# Reading a Minibinder Against a Bacterial Thioesterase Domain-Containing Protein

## What is the target, and how does the starting design sit on it?

The target is a thioesterase domain-containing protein from bacteria; thioesterases cut thioester bonds. The sequence used here may be one domain of it.

Target sequence: MLQLFEKHQIIYFFMLKSSLSINVAWGHCDPANIVFYPNYFIWFDQSSHLLFDKAGANMSSLMKEFGVVGLPIVDAHSEFLAPSSYGDMIEVTSWVSEWRDKTLITSHEIHNKGRLAVKGTEVRIWAKPHPEDPNRLQGQSIPDSLRSRFEG

The binder is a minibinder of 66 residues.

Starting design: DEEYYPLGVIKDPNGDVQLVIIFSRNKETGTRSIRMQVFDDDQLDDEEKEEAKEALAIYDAIAAKQ

Predicted structure:
């Protein structure tokens, strides 16, 4: 008996993506004239906000619309494949690469003159304030009404 | 083939690890990486809990080396 995959090698790459161009400034760099790495995480976050804006799910309005505090990061990872320097123009591209029950993964690529320089991922949790502890969050299942906005 | 270096750790008042930042370098490719992992069992899906255990194991191994 063959259980046929519903995925028939369908290549529909209709992923919503954000794009953020950064002109690397002097203040972004360390004394060796190379981007000081925390700036990459700032740019990932900025690009994630643009992605959610583009989806019609502005992060600053999620509490009002959905009752969640936003999308706090619970895991972040970055690989630094090539340096970038003062005066470079770099392109940050971001998309949601995976949807789970309570979390989603934003993926990022930074290209410098067409070369992939940095890869990043962030696991973000769909969460409301914890009802019993103000210092904690409570994860919630991601509603289909959010996810559907990234499909088209 | 990874070199690991702890960049930081945050613990709660009971000494339980709440967040780690790990720097790594692949010895064969030279690729450098940073991982930040938050630990909170009430927030995570099963997949994230397994990923968090992996990060904690890396931190524990670094701490054991002196």

Nobody has made or tested any binder described here: the structures are computed models, and every effect on binding is a prediction.

In the starting model, the binder's third strand lies alongside a target strand. Backbone hydrogen bonds link binder Arg32, Ile34, Met36 and Val38 to target Phe80, Ser78, Ala76 and Val74. Between them, binder Arg35 forms a salt bridge with target Asp75 and touches target His77, while binder Gln37 uses its side chain to hydrogen-bond the backbone of target Val74.

After the strand comes a loop. Its Asp40 and Asp42 form salt bridges with target Arg136, Gln43 rests on target Ile125 and Leu137, and Leu44 rests on target Val74. Asp45 hydrogen-bonds the backbone of target Asp101 and Lys102. The first helix follows, where Glu48 and Glu51 form salt bridges with target Arg100.

This design is the first reference. Each variant is compared with the reference of the moment, and replaces it only if it is predicted to bind better.

## Arg32Gln

Statement: Arg32Gln would impair recognition of the target. True?

Result: Not true; recognition is predicted to stay steady, and the reference is kept.

Position 32 is on the binder's third strand, where Arg32 meets target Phe80 through a backbone hydrogen bond. Gln32 keeps that bond. The mutation removes a positive charge, but the arginine side chain had no listed contact of its own, which probably explains why little changes.

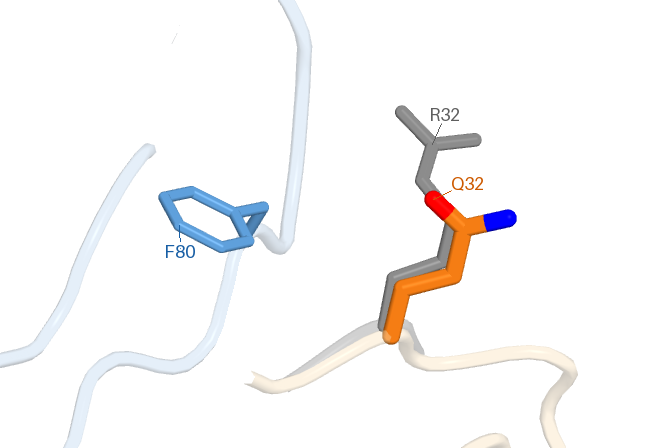
Arg32Gln on the binder beside target Phe80, with the old side chain gray, the new one orange and the target residue blue. Here and below, any dashes link polar atoms that lie close in one sampled model; the text goes by what most predictions agree on, which may be fewer bonds.

## Arg32Pro

How should the Arg32Pro variant be ranked against the reference in binding the target?

Result: Level with the reference, by prediction, so the reference does not change.

The backbone hydrogen bond to target Phe80 is still present in the model, and the proline ring now also rests against Phe80. That extra nonpolar contact brings no visible gain. Perhaps it is simply too small to matter.

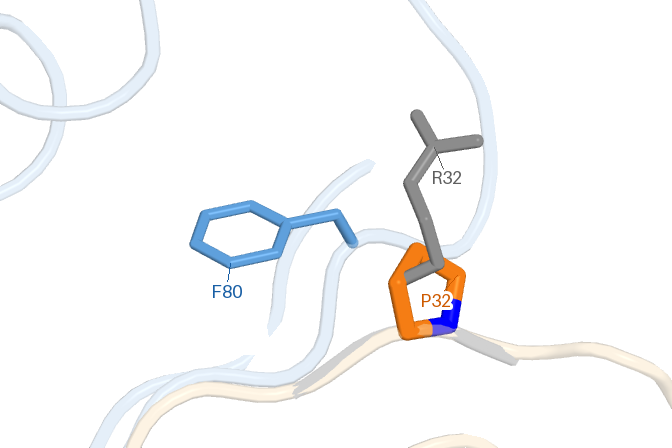
Arg32Pro on the binder beside target Phe80.

## Arg35Thr

Would Arg35Thr make the binder better?

Result: Probably not; it is predicted to be worse, and the reference stays.

Arg35, in the middle of the third strand, forms a salt bridge with target Asp75 and lies against target His77. With Thr35 the model no longer places the binder reliably, so its new contacts cannot be read. A likely reason is charge: threonine is neutral and shorter, and cannot replace the salt bridge to Asp75.

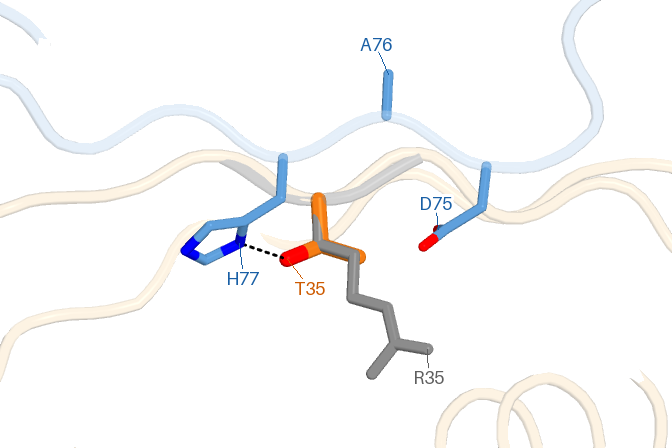
Arg35Thr on the binder, with target Asp75, Ala76 and His77.

## Thr31Asn

Statement: Thr31Asn would impair recognition of the target. True?

Result: Not true; recognition is expected to hold steady, and the reference is unchanged.

Thr31 sits near the start of the third strand and only grazes target Glu79, Phe80 and Leu81. Asn31 settles more firmly against Leu81. A polar side chain probably gains little from a nonpolar neighbor like leucine, which would fit the flat outcome.

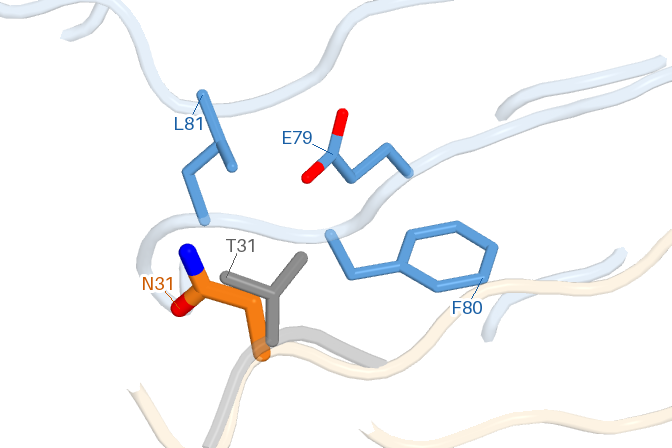
Thr31Asn on the binder, with target Glu79, Phe80 and Leu81.

## Gln37Arg

How should the Gln37Arg variant be ranked against the reference in binding the target?

Result: Above the reference, by prediction. Arg37 is carried forward in the new reference.

Position 37 is on the third strand, two residues along from Arg35. Gln37 touches target Asp75 and hydrogen-bonds the backbone of target Val74. Arg37 gives up that hydrogen bond, stays against Asp75 and adds a salt bridge to it. The likely benefit is the pairing of opposite charges. Elsewhere, binder Glu51 is no longer listed close to the like-charged Asp75.

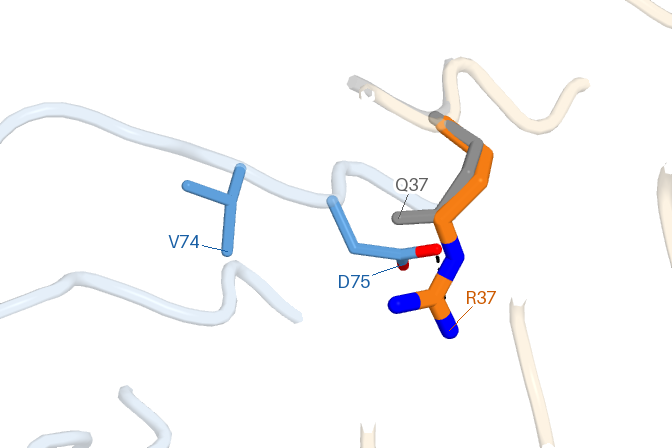
Gln37Arg on the binder, with target Val74 and Asp75.

## Ile34Val with Glu47Arg

Would Ile34Val and Glu47Arg, made together, make the binder better?

Result: Probably not; the pair is predicted to leave binding unchanged, and neither mutation is kept.

On the third strand, Val34 repeats what Ile34 does: it touches target Tyr37 and Phe80 and keeps the backbone hydrogen bond to Ser78. On the first helix, Glu47 has a salt bridge with target Arg100 but lies near the like-charged Glu98. Arg47 reverses this, pairing with Glu98 and crowding Arg100. The charge swap probably trades one attraction for another, though the pair cannot show what each mutation does alone.

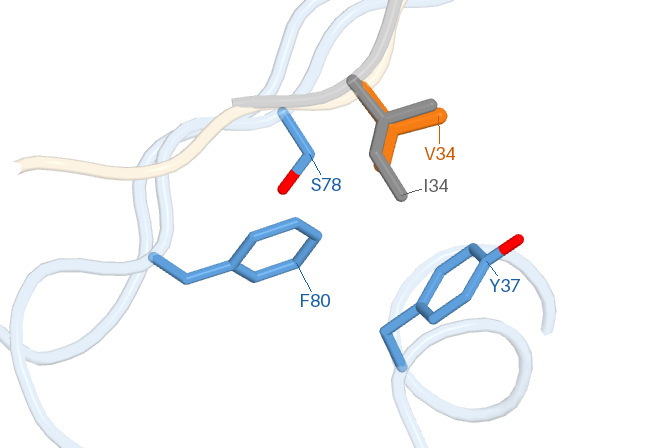
Ile34Val on the binder, with target Tyr37, Ser78 and Phe80.

## Gln43Leu

Statement: Gln43Leu would impair recognition of the target. True?

Result: Not true; recognition is predicted to improve. Leu43 joins Arg37 in the new reference.

Position 43 is in the loop between strand and helix. Gln43 hydrogen-bonds the backbone of target Leu137 and lies against Leu137 and Gln138. Leu43 loses the hydrogen bond but reaches target Val74, Ile125 and Leu137. A nonpolar side chain probably suits these nonpolar neighbors better. Next to it, binder Asp42 also gains a backbone hydrogen bond with target Gly139.

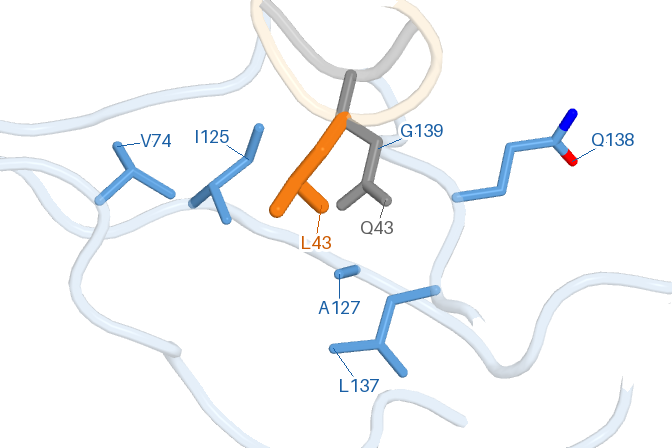
Gln43Leu on the binder, with target Val74, Ile125, Ala127, Leu137, Gln138 and Gly139.

## Met36Ile

How should the Met36Ile variant be ranked against the reference in binding the target?

Result: Level with the reference, by prediction, and the reference remains as it is.

Met36, on the third strand, has a backbone hydrogen bond with target Ala76 and touches target Asp75. Ile36 keeps the first and loses the second. In the loop, Asp40 loses its salt bridge with target Arg136, and Asp42 and Asp45 each lose a hydrogen bond. Those losses would suggest a weaker binder, so the contacts do not explain the level outcome.

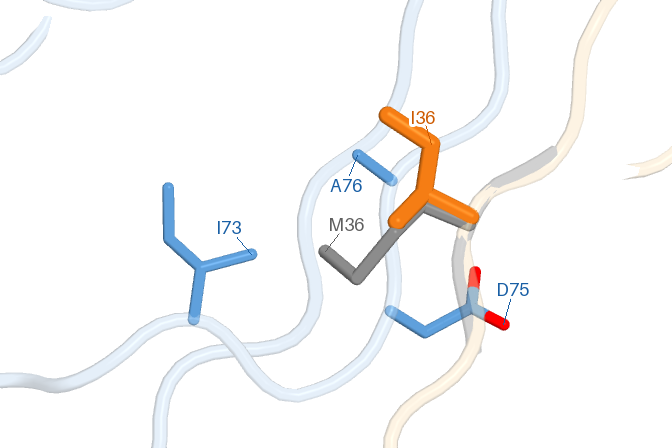
Met36Ile on the binder, with target Ile73, Asp75 and Ala76.

## Thr31Trp with Leu43Phe

Would Thr31Trp and Leu43Phe, made together, make the binder better?

Result: Probably not; the pair is predicted to be worse, so Thr31 and Leu43 remain in the reference.

Trp31 rests on target Leu81, where Thr31 had only light contact. Phe43 touches the same target residues as Leu43: Val74, Ile125 and Leu137. On paper little is lost except the backbone hydrogen bond between binder Asp42 and target Gly139. Both new side chains are bulky and aromatic, and size may be the problem, but nothing here shows which one is responsible.

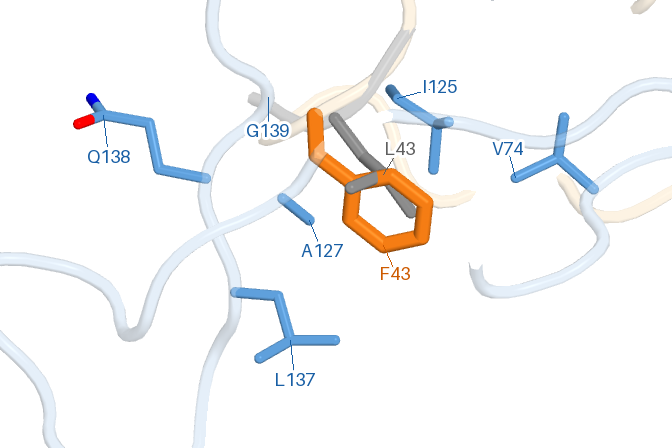
Leu43Phe on the binder, with target Val74, Ile125, Ala127, Leu137, Gln138 and Gly139.

## Glu48Lys

Statement: Glu48Lys would impair recognition of the target. True?

Result: True; recognition is predicted to be impaired, and the reference keeps Glu48.

Glu48, on the first helix, forms a salt bridge with target Arg100 and rests on target Thr103 and Val123. Lys48 keeps only the contact with Val123 and places a positive charge near Arg100. Repulsion in place of attraction is the likely cause. Nearby, binder Glu47 also loses its packing against Arg100.

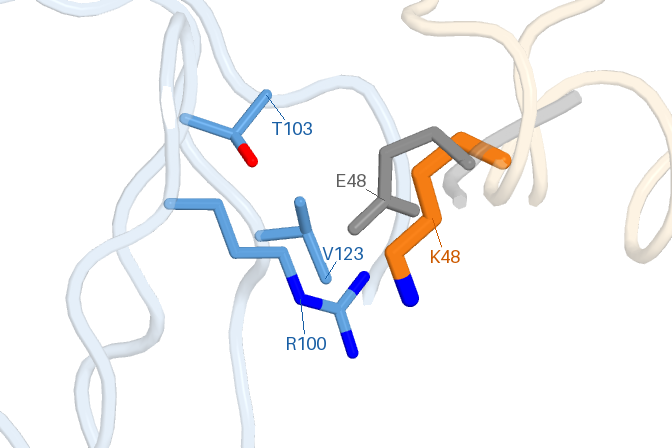
Glu48Lys on the binder, with target Arg100, Thr103 and Val123.

## Glu47Arg

How should the Glu47Arg variant, now on its own, be ranked against the reference in binding the target?

Result: Level with the reference, by prediction, and Glu47 stays.

One helix position before Glu48, the same exchange appears as in the earlier pair. Glu47 attracts target Arg100 and sits near Glu98; Arg47 attracts Glu98 and sits near Arg100. With target charges of both signs within reach, either side chain probably finds one partner and one opponent.

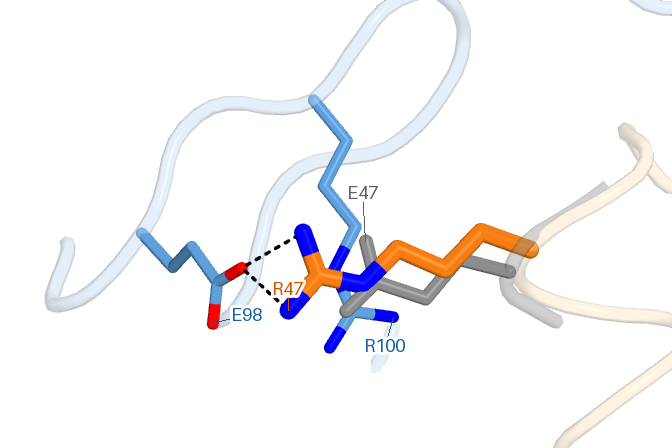
Glu47Arg on the binder, with target Glu98 and Arg100.

## Pro6Val with Ile34Val

Would Pro6Val and Ile34Val, made together, make the binder better?

Result: Probably, yes; the pair is predicted to bind better, and both mutations enter the new reference.

Position 6 is on the binder's first strand and has no steady contact with the target, either as proline or as valine. Val34 keeps the contacts of Ile34 with target Tyr37, Phe80 and Ser78, and adds Phe41. Meanwhile Asp40 loses its salt bridge with target Arg136. The contacts do not settle where the gain comes from, and the credit cannot be divided between the two.

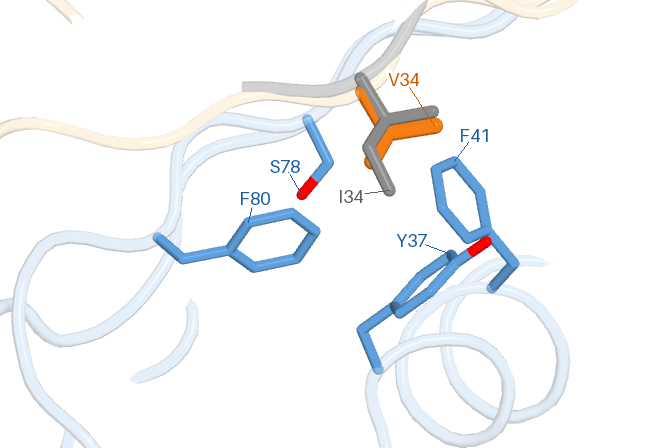
Ile34Val on the binder, with target Tyr37, Phe41, Ser78 and Phe80.

## Met36Ile in the newer reference

Statement: Met36Ile would impair recognition of the target. True?

Result: Not true; recognition is expected to stay steady, and Met36 is retained.

The backbone hydrogen bond to target Ala76 survives, while the side chain's contact with Ala76 disappears. Methionine and isoleucine are both nonpolar and similar in bulk, which probably makes them interchangeable here.

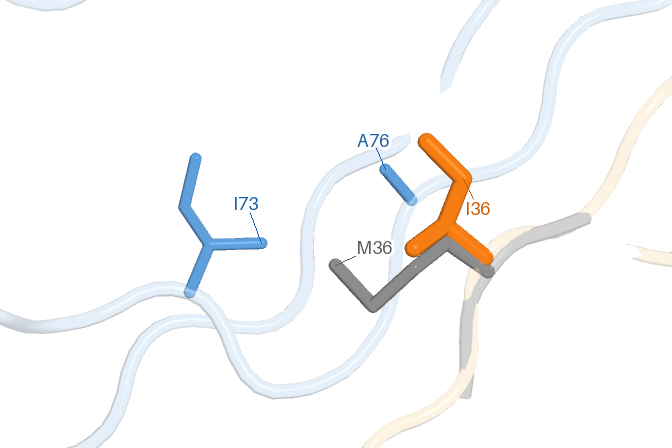
Met36Ile on the binder, with target Ile73 and Ala76.

## Arg32Pro in the newer reference

How should the Arg32Pro variant be ranked against the reference in binding the target?

Result: Level with the reference, by prediction, and Arg32 is kept.

As before, Pro32 keeps the backbone hydrogen bond to target Phe80 and rests on its ring. On the helix side, Asp45 gains a contact with target Lys102 while Glu48 loses one with Thr103. The side chain at position 32 still seems to count for little.

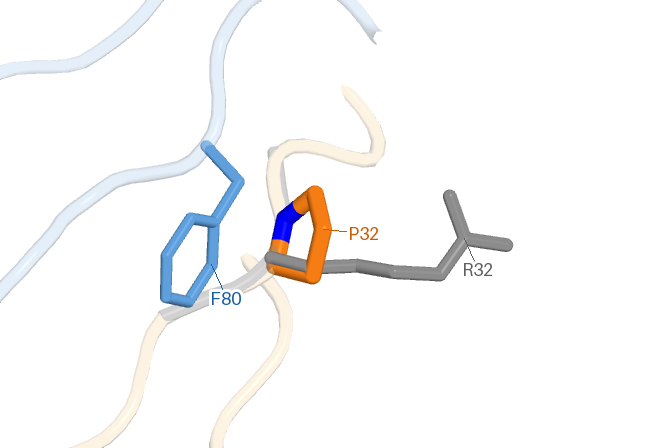
Arg32Pro on the binder beside target Phe80, in the newer reference.

## Leu44Ser

Would Leu44Ser make the binder better?

Result: Probably, yes; it is predicted to bind better, and Ser44 becomes part of the new reference.

Leu44, in the loop next to Leu43, rests on target Val74. Ser44 is smaller and polar, and only lightly meets target Lys102 and Ile125. Around it, Asp40 has its salt bridge with target Arg136 and Asp45 hydrogen-bonds the backbone of target Asp101, while Glu47 loses its salt bridge with Arg100. These mixed changes do not clearly explain the gain.

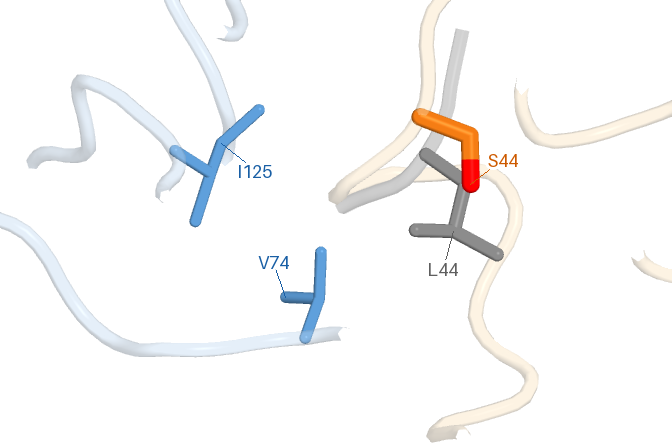
Leu44Ser on the binder, with target Val74 and Ile125.

## Val34Ile

Statement: Val34Ile would impair recognition of the target. True?

Result: Not true; recognition is predicted to hold steady, and the reference keeps Val34.

This restores the original residue at position 34. Ile34 makes every contact listed for Val34: target Tyr37, Phe41 and Phe80, plus the backbone hydrogen bond to Ser78. The two side chains differ only slightly in size, which probably explains the tie. It also leaves open whether Val34 contributed to the earlier gain made alongside Pro6Val.

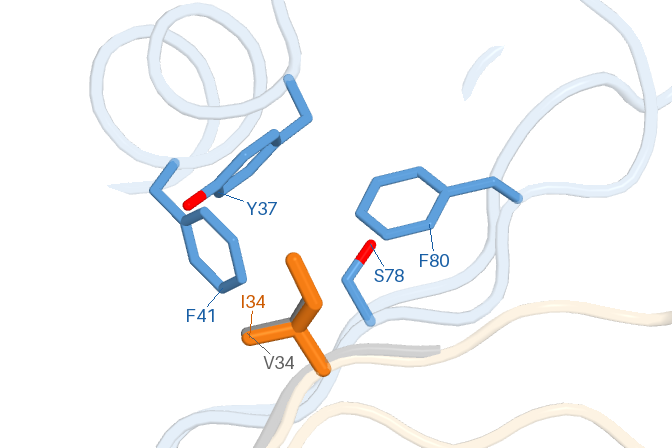
Val34Ile on the binder, with target Tyr37, Phe41, Ser78 and Phe80.

## Which design comes out best?

The best design is the last reference, which carries Pro6Val, Ile34Val, Gln37Arg, Gln43Leu and Leu44Ser. It is predicted to bind far better than the starting design, and its modelled interface is confident.

Final design: DEEYYVLGVIKDPNGDVQLVIIFSRNKETGTRSVRMRVFDDDLSDDEEKEEAKEALAIYDAIAAKQ

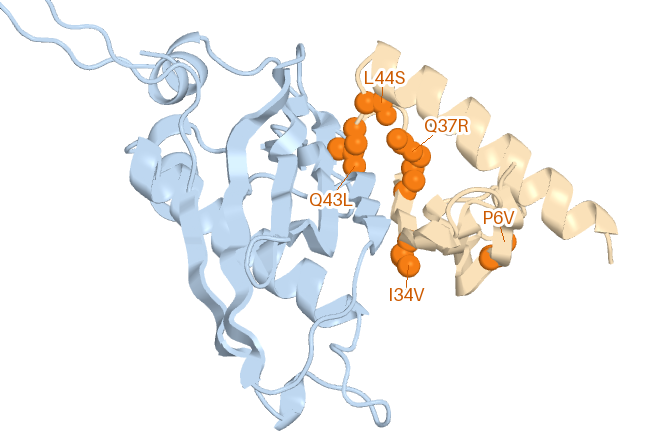
The whole final complex, with the target pale blue, the binder pale orange and the side chains that differ from the start shown as orange spheres.

## What does this target want from a binder?

The predictions favor a strand that pairs with the target's own strand from Val74 to Phe80, with arginine at positions 35 and 37 facing Asp75. Losing the arginine at 35 is predicted to hurt, and gaining one at 37 to help.

At position 34 a mid-sized nonpolar side chain suits Tyr37, Phe41 and Phe80, and valine and isoleucine serve equally. Methionine and isoleucine are likewise equivalent at 36. At 32, arginine, glutamine and proline all come out level, so the backbone bond to Phe80 seems to matter more than the side chain.

In the loop, the predictions favor leucine over glutamine at 43, among Val74, Ile125 and Leu137, and serine over leucine at 44, for reasons the contacts leave unclear. Bulky aromatics at 31 and 43 together are best avoided, though which one does the harm is unknown.

On the helix, position 48 wants a negative charge for Arg100, and lysine there is predicted to hurt. Position 47 accepts either charge, since Glu98 and Arg100 are both close. Asp40, Asp42, Asp45 and Glu51 also make polar or charged contacts in the final model, but were never varied, so their importance is untested even by prediction.

Finally, the gain that came with Pro6Val and Ile34Val together is a reminder that a residue away from the interface may matter, though these predictions do not prove it.